# Binding the strand face of a YEATS domain

Starting binder: MKVSASLKDDKITLRIEGADRSFEVESSRYNPDRPGYLMRVYFKDEDGKYREAEARIDADGNLELELRRLKRKREYQ
Target, a YEATS domain-containing protein from a teleost fish: PPHQCTVQVKLELGHRAQLRKKVTSEGFTHDWMVFVRGPETGDIQHFVDKVVFRLHESFPKPKRVCKEPPYKVEESGYAGFLMPIEVYFKNKEEPRKVCFNYDLFLNLEGNPPVNHLRCEKLTFNNPTKEFRRKLIKAGGVR

The predicted pose of the binder on its target:
Amino acid sequence: PPHQCTVQVKLELGHRAQLRKKVTSEGFTHDWMVFVRGPETGDIQHFVDKVVFRLHESFPKPKRVCKEPPYKVEESGYAGFLMPIEVYFKNKEEPRKVCFNYDLFLNLEGNPPVNHLRCEKLTFNNPTKEFRRKLIKAGGVR
Amino acid sequence: MKVSASLKDDKITLRIEGADRSFEVESSRYNPDRPGYLMRVYFKDEDGKYREAEARIDADGNLELELRRLKRKREYQ
Repeated sequence: PPHQCTVQVKLELGHRAQLRKKVTSEGFTHDWMVFVRGPETGDIQHFVDKVVFRLHESFPKPKRVCKEPPYKVEESGYAGFLMPIEVYFKNKEEPRKVCFNYDLFLNLEGNPPVNHLRCEKLTFNNPTKEFRRKLIKAGGVR
Repeated sequence: MKVSASLKDDKITLRIEGADRSFEVESSRYNPDRPGYLMRVYFKDEDGKYREAEARIDADGNLELELRRLKRKREYQ
């Protein structure tokens, strides 16, 4: 077709982890926080419906749903794990969501705290007019 | 509907192409010490079936793309 519209948006997935001064009564050695955010120049809430963090089955209520920013989970634990993170779009067409397998690793004793960032670039070619407006409002670029 | 994946300069791209629209996700990170899926896109194909496309790096560093039909609608939602 002679006219196409492509919109690109960025997501940042990341986490921090550090040793606790005192181990909890449950034996948890670390505090950590995992998040999904946009770059400083935009607001991903305009195109993101919700973010679901799927914690290891050992956590109570391991399906953690954030329907609005900040999209984050703070917890204590003793081991790293692979965390599926689902990002749902405010899109009436496909795709409705994407899932990232996030490596939630903890620092070994003696090593500095973890501060890790994983960048994701999403490109929508010829999105619906309604969804395109949301992407642009969120800071998406043509 | 076409699905493709590529690995270049430690970036993994998963692309879903329909008749009128396409979607691409590019990840700037993988962990060779913990192979497995890096990203998975769920979509409804042209015949109304729910599918997933999964891109991952295996233990040898090779990019793998897997397409599956979802058994239940709730896996899509």

YEATS domains are known as readers of acylated lysines on histones. The binder is a 77-residue miniprotein. All structures and binding outcomes here are computational estimates from predicted interfaces; none has been measured.

## The site

The binder lays two neighboring strands against the target. Its strand 3 pairs, backbone to backbone, with the target stretch from Cys119 to Asn125, and its strand 4 pairs with Cys99 and Asn101. Between these strands runs a binder loop in which Arg34 forms a salt bridge with target Asp103. The surface is mixed. Binder Phe23 sits on a greasy patch made by target Phe89, Pro95, Leu122 and Phe124, while charged target residues such as Glu94, Lys97, Arg118 and Lys121 lie around it. Binder Glu26 already pairs with Lys121. At each position, then, which kind of side chain does the target surface favor?

## Strand 3 and the C-terminal tail

Q: Ser27, on strand 3, hydrogen-bonds to target Glu120. Gln77, the last residue of the binder, offers a backbone hydrogen bond to target Tyr88. What happens with Ser27Val and Gln77Glu together?

A: The variant is predicted to improve binding, and it becomes the running best. Val27 gives up the hydrogen bond and packs on target Phe100 and Glu120 instead, while Glu77 keeps its backbone bond to Tyr88. A nonpolar side chain probably suits Phe100 better than serine does, though the two mutations are not separated.

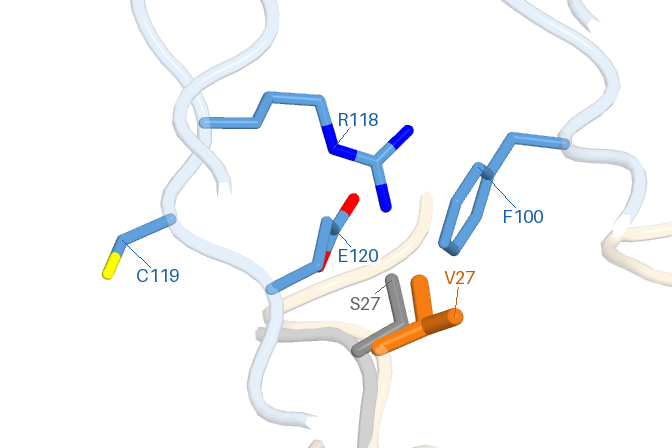
Close-up of Ser27Val beside target Phe100, Arg118, Cys119 and Glu120, with the old side chain in gray, the new one in orange and the target in blue. The close-ups each come from a single predicted structure, whose polar contacts are dashed; some don't hold up in repeat predictions, and the text doesn't count them.

## Strand 4 and its partners

Q: Tyr37 makes a backbone hydrogen bond to target Asn101 and packs against it. Met39, two residues along strand 4, makes only light contact with Cys99 and Phe100. Can both become valine, as Tyr37Val and Met39Val?

A: Predicted binding is greatly reduced, so the running best stays. The model does not settle this variant on the target reliably, which leaves no new contacts to read. Both side chains lose bulk, but nothing shows that this is the cause, or which mutation matters more.

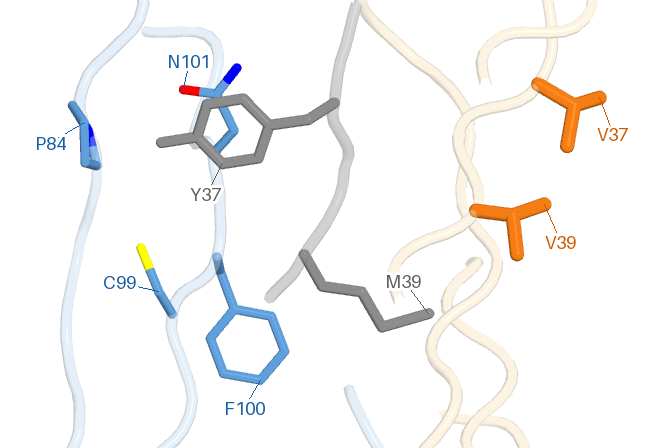
Close-up of Tyr37Val and Met39Val, laid onto the earlier design's pose, near target Pro84, Cys99, Phe100 and Asn101.

Q: What if the same two positions keep longer side chains, as Tyr37Met and Met39Leu, and Glu24Arg is added? Glu24 sits on strand 3, where its backbone pairs with target Thr123.

A: This variant is expected to be a far weaker binder than the running best, which is retained. Again the predicted placement is too uncertain to give contacts. Glu24Arg reverses a charge, but the structure does not say whether that, or either change on strand 4, is responsible.

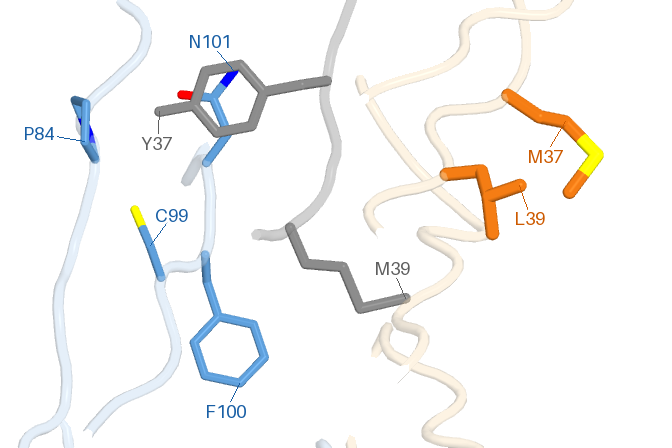
Close-up of Tyr37Met and Met39Leu, laid onto the earlier design's pose, near target Pro84, Cys99, Phe100 and Asn101.

Q: Consider Glu24Ser, Val27Ala and Arg40Phe. Glu24 pairs through its backbone with Thr123, Val27 packs on Phe100 and Glu120, and Arg40 pairs through its backbone with Cys99. Which contacts survive?

A: Predicted affinity is much lower, and the running best is unchanged. Both backbone pairings survive, and Phe40 even packs on Cys99. Ala27, however, no longer reaches Phe100 and only grazes Arg118, Cys119 and Glu120. Tyr37 also shifts, leaving Asn101 for Arg118. Alanine is probably too small to fill the space valine fills, but three mutations share this result.

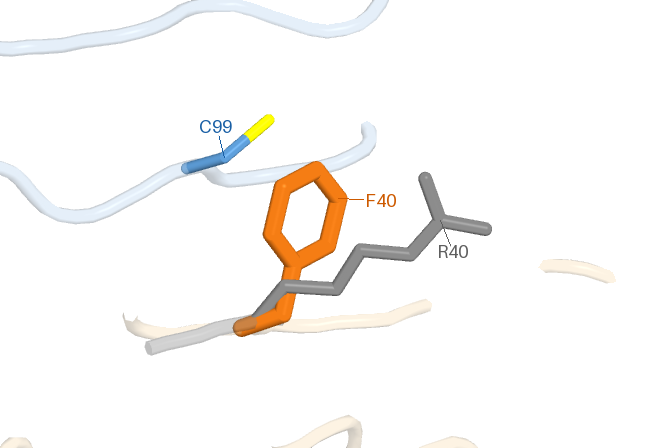
Close-up of Arg40Phe beside target Cys99.

Q: Further along strand 4, Tyr42 packs on target Lys97 and Phe43 lightly meets Glu94. The tail residue Glu77 bonds to Tyr88 through its backbone. How does the complex take Tyr42Leu, Phe43Tyr and Glu77Asp?

A: The combination is predicted to destabilize the complex severely, so the running best carries on. No dependable pose emerges, and the contacts cannot explain the loss. Glu77Asp keeps the charge and Phe43Tyr keeps the ring, whereas Tyr42Leu removes an aromatic side chain; even so, blame cannot be assigned.

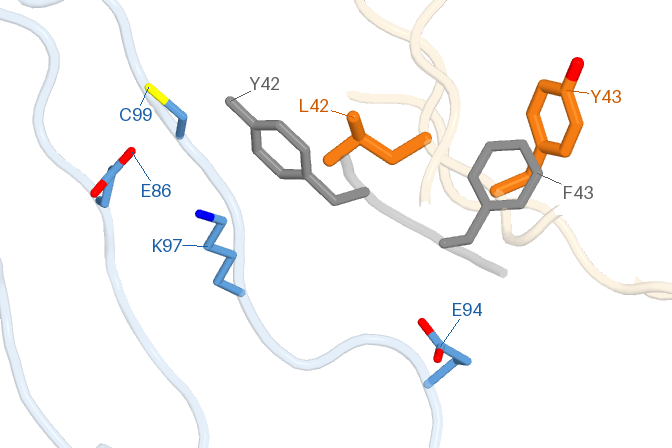
Close-up of Tyr42Leu and Phe43Tyr, laid onto the earlier design's pose, near target Glu86, Glu94, Lys97 and Cys99.

## The connecting loop and the outer edges

Q: Tyr30, in the loop between strands 3 and 4, has no steady contact with the target. Does that make it free to change? Try Tyr30Glu with Glu24Asn, the latter at the position whose backbone pairs with Thr123.

A: Predicted binding is far worse, and the running best holds its place. The variant has no reliable predicted position on the target, so its contacts offer no explanation. An idle residue is not proof of a harmless mutation, but the fault could equally lie with Glu24Asn.

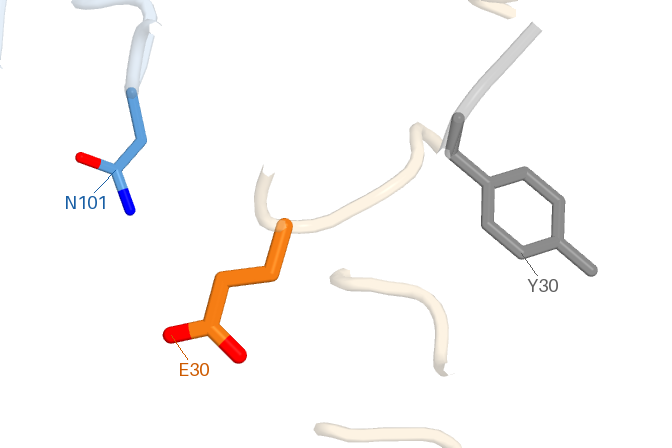
Close-up of Tyr30Glu, laid onto the earlier design's pose, near target Asn101.

Q: Lys44, at the end of strand 4, packs on target Glu94. Glu77 contributes its backbone bond to Tyr88. What do Lys44Asn and Glu77Phe do?

A: The pair is predicted to impair binding strongly, and neither mutation is kept. The pose is again unreliable. One plausible reason is that asparagine lacks the positive charge that lysine places near Glu94, but Glu77Phe changes at the same time and its share is unknown.

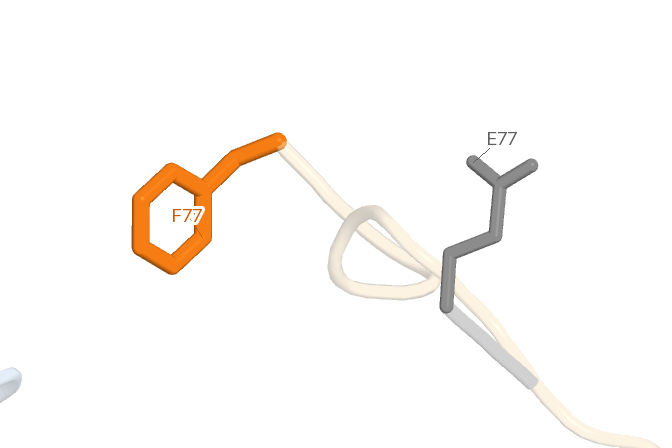
Close-up of Glu77Phe, laid onto the earlier design's pose, with no target residue near enough to be drawn.

Q: Arg21 stands in the loop leading into strand 3. Its side chain hydrogen-bonds to the backbone of target Asn126 and packs on that residue. Take Arg21Val together with Glu24Ser and Tyr42Phe, where Glu24 pairs with Thr123 and Tyr42 packs on Lys97. What changes?

A: The variant is expected to bind much more weakly, so the running best remains. Val21 turns to Glu94 and loses Asn126, and neighboring Asp20 loses its backbone bond to Asn126 as well. Ser24 keeps its pairing. Phe42 still packs on Lys97 and gains backbone pairing with Arg96 and Lys97. Valine's side chain cannot hydrogen-bond, which may be part of the cost.

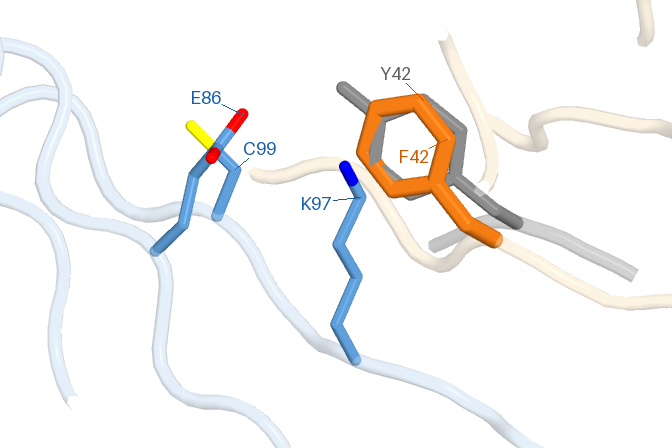
Close-up of Tyr42Phe beside target Glu86, Lys97 and Cys99.

## The loop and strand 4 together

Q: Now combine Tyr30Glu, Tyr37Val and Arg40Gln. Tyr30 has no steady contact, Tyr37 bonds through its backbone to Asn101 and packs there, and Arg40 pairs through its backbone with Cys99. Two of these mutations have appeared before, with other partners. Does the company matter?

A: Predicted affinity is higher, and this variant becomes the running best. Glu30 now hydrogen-bonds to target His116 and packs on Arg118, whose positive charge plausibly favors an acid. Val37 loses its packing but keeps the backbone bond to Asn101, and Gln40 keeps its pairing with Cys99. The gain belongs to the set, since no single mutation is isolated.

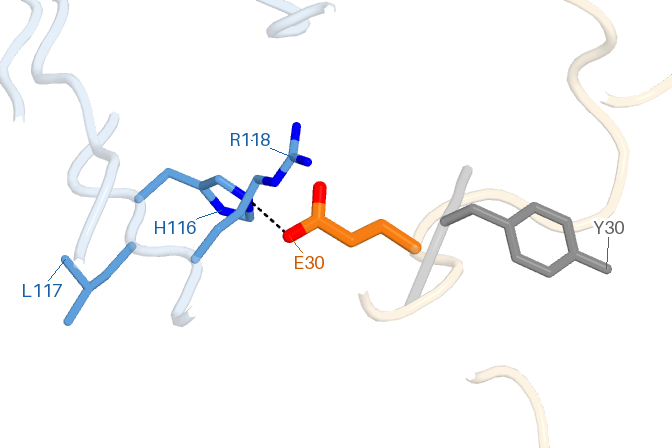
Close-up of Tyr30Glu beside target His116, Leu117 and Arg118.

Q: Arg34 holds its salt bridge with target Asp103. Gln40 pairs through its backbone with Cys99. Is Arg34Lys a safe swap when Gln40Arg accompanies it?

A: The complex is predicted to be heavily destabilized, and the running best is kept. Lysine preserves the positive charge, so charge alone does not account for the result. With no trustworthy pose, the contacts leave it unexplained.

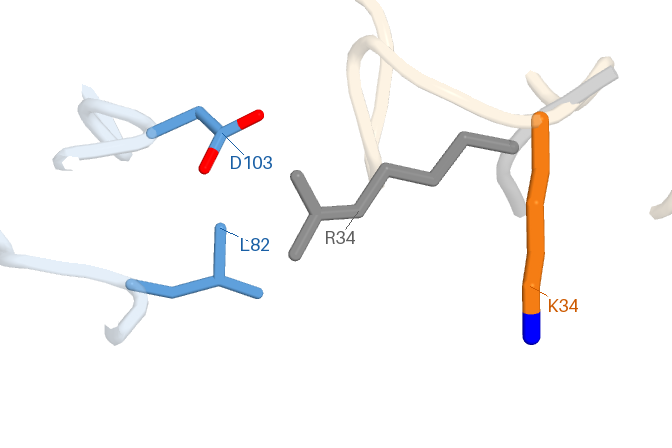
Close-up of Arg34Lys, laid onto the earlier design's pose, near target Leu82 and Asp103.

## From the strand 3 entrance to the tail

Q: In the running best, Arg21 bonds to the backbone of Asn126 and packs on both Asn126 and Thr128. Glu24 pairs with Thr123. What follows from Arg21Val and Glu24Asn?

A: Predicted binding drops sharply, and the running best stands. Val21 moves to Glu94, and Asp20 again loses its bond to Asn126. Asn24 keeps its backbone pairing and packs on Thr123. As before, losing arginine's hydrogen bond is a likely contributor, though Glu24Asn may matter too.

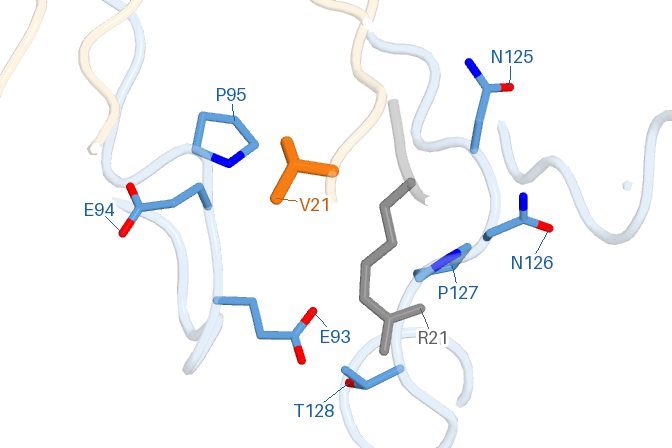
Close-up of Arg21Val near target Glu93, Glu94, Pro95, Asn125, Asn126, Pro127 and Thr128.

Q: Glu30 bonds to His116 and packs on Arg118, Arg34 pairs with Asp103, and Tyr42 packs on Lys97 while its backbone pairs with Arg96 and Lys97. How do Glu30Gln, Arg34Leu and Tyr42Ile fare?

A: They are expected to make a far weaker binder, so none is carried forward. Gln30 actually gains contacts, reaching Tyr102, Asp103, His116 and Arg118. But Leu34 only brushes Asp103, and Ile42 packs on Lys97 without the backbone pairing. Uncharged leucine cannot replace the salt bridge, which probably hurts; the separate costs remain unknown.

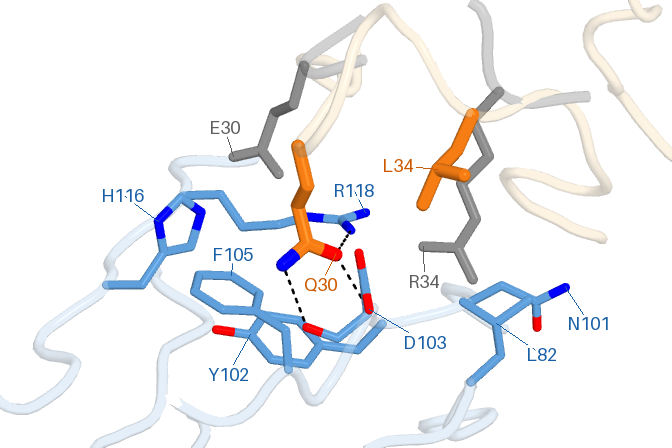
Close-up of Glu30Gln and Arg34Leu near target Leu82, Asn101, Tyr102, Asp103, Phe105, His116 and Arg118.

Q: Here are Glu30Asp, Glu75Asp and Tyr76Leu. Glu30 touches His116 and Arg118. In the tail, Glu75 makes a backbone bond to Lys97, and Tyr76 hydrogen-bonds to Glu94 and packs on Glu94 and Arg96. Is shortening the acids tolerated?

A: Predicted binding is reduced, plainly but not drastically, and the running best stays. Asp30 keeps the bond to His116 and forms a salt bridge with Arg118, and Asp75 keeps its backbone bond. Leu76 gains backbone bonds to Tyr88 and Lys97 but loses Glu94 and Arg96. Leucine has no hydroxyl to bond with Glu94, a reasonable though unproven explanation.

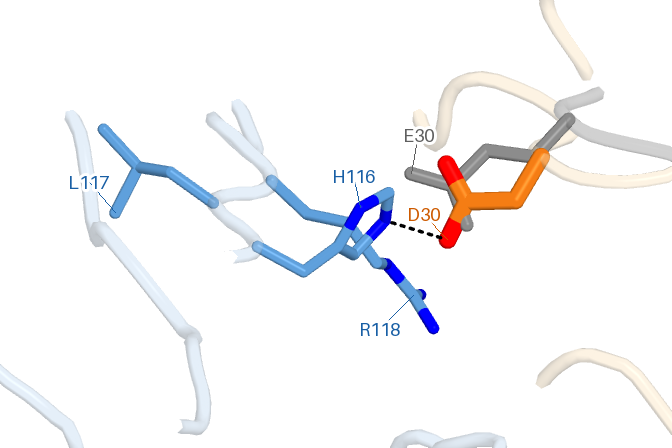
Close-up of Glu30Asp beside target His116, Leu117 and Arg118.

## The greasy patch under strand 3

Q: Phe23 packs on target Phe89, Pro95, Val98, Leu122 and Phe124. Val27 packs on Phe100 and Glu120, and Glu30 meets His116 and Arg118. What becomes of them with Phe23Met, Val27Gln and Glu30Tyr?

A: The variant is predicted to impair binding badly, leaving the running best in place. Met23 keeps Phe89, Pro95 and Phe124 but loses Val98 and Leu122. Gln27 loses Phe100, and Tyr30 has no steady contact. Polar glutamine probably suits Phe100 poorly, but the other two changes confound the comparison.

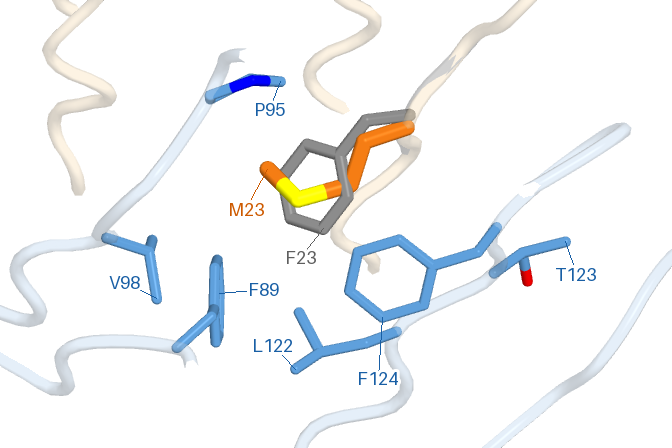
Close-up of Phe23Met near target Phe89, Pro95, Val98, Leu122, Thr123 and Phe124.

Q: Would a different aromatic residue serve at the same place? Phe23Tyr comes with Tyr42Asn, at the position that packs on Lys97 and pairs with Arg96 and Lys97.

A: Predicted affinity is much lower, and the running best is not replaced. Tyr23 retains only Pro95 and Phe124. Asn42 still packs on Lys97 but loses its backbone pairing. Tyrosine's added hydroxyl may be unwelcome in so nonpolar a patch, although Tyr42Asn could account for some of the loss.

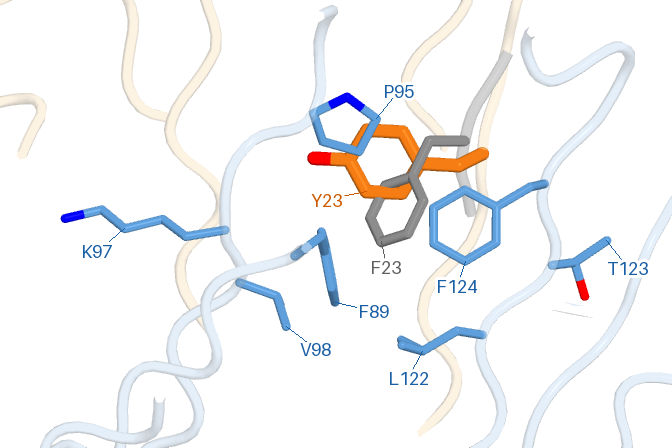
Close-up of Phe23Tyr near target Phe89, Pro95, Lys97, Val98, Leu122, Thr123 and Phe124.

Q: Finally, can lysine stand in for Arg21, which bonds to the Asn126 backbone and packs on Asn126 and Thr128? Arg21Lys is paired with Glu30Leu, at the position facing His116 and Arg118.

A: This too is expected to be a much weaker binder, and the running best is retained. Lys21 keeps the bond to Asn126 and adds a salt bridge with Glu93, but loses Thr128. Leu30 packs on His116 and loses Arg118. An uncharged residue cannot pair with that arginine, a possible reason for the drop.

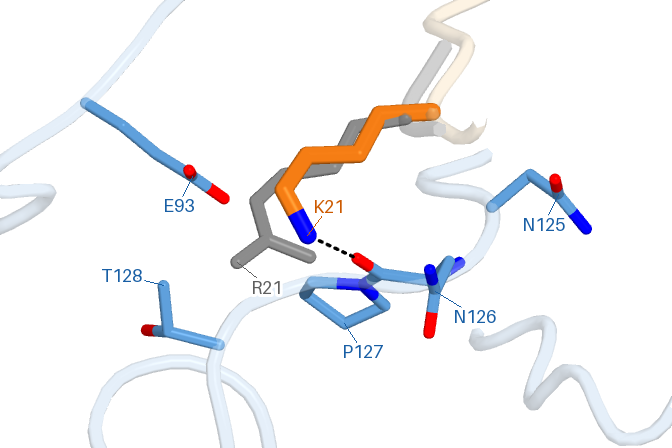
Close-up of Arg21Lys near target Glu93, Asn125, Asn126, Pro127 and Thr128.

## The best design

The overall best is the variant that brought in Tyr30Glu, Tyr37Val and Arg40Gln on top of Ser27Val and Gln77Glu. It is predicted to bind far better than the starting design.

Best design: MKVSASLKDDKITLRIEGADRSFEVEVSRENPDRPGVLMQVYFKDEDGKYREAEARIDADGNLELELRRLKRKREYE

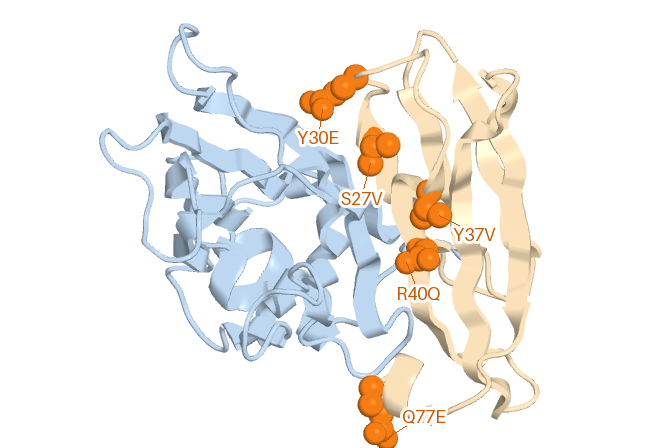
The whole complex, with the target in pale blue, the binder in pale orange and the side chains that differ from the start as orange spheres.

## What this target wants from a binder

Every variant changes more than one residue, so these lessons are what the predictions favor, not proof about single positions.

The center of the interface favors nonpolar side chains of the right size. Phenylalanine at 23 covers the patch around Phe89, Leu122 and Phe124; the variants with methionine or tyrosine there lose part of that contact. Valine at 27 meets Phe100, which alanine and glutamine do not.

Around the center, charge and hydrogen bonding come into play. Arginine is favored at 21, near Asn126, and at 34, opposite Asp103. Lysine keeps the charge at both, yet neither lysine variant holds up. Glutamate at 30 suits His116 and Arg118, but only in the right company, and glutamine shows that more contacts need not mean better predicted binding. Glu26, paired with Lys121, is never varied.

On strand 4 and in the tail, the predictions favor keeping Tyr42 by Lys97, Lys44 by Glu94 and Tyr76 by Glu94 and Arg96. Valine at 37 and glutamine at 40 appear in the best design, yet Tyr37Val also occurs in a poor variant, so its value depends on context. Glu24 deserves caution: every variant that changes it does much worse, even when its backbone pairing with Thr123 survives.

What to avoid, then, is polarity against the greasy patch, uncharged residues opposite Asp103 or Arg118, and the assumption that a residue with few contacts can be changed freely.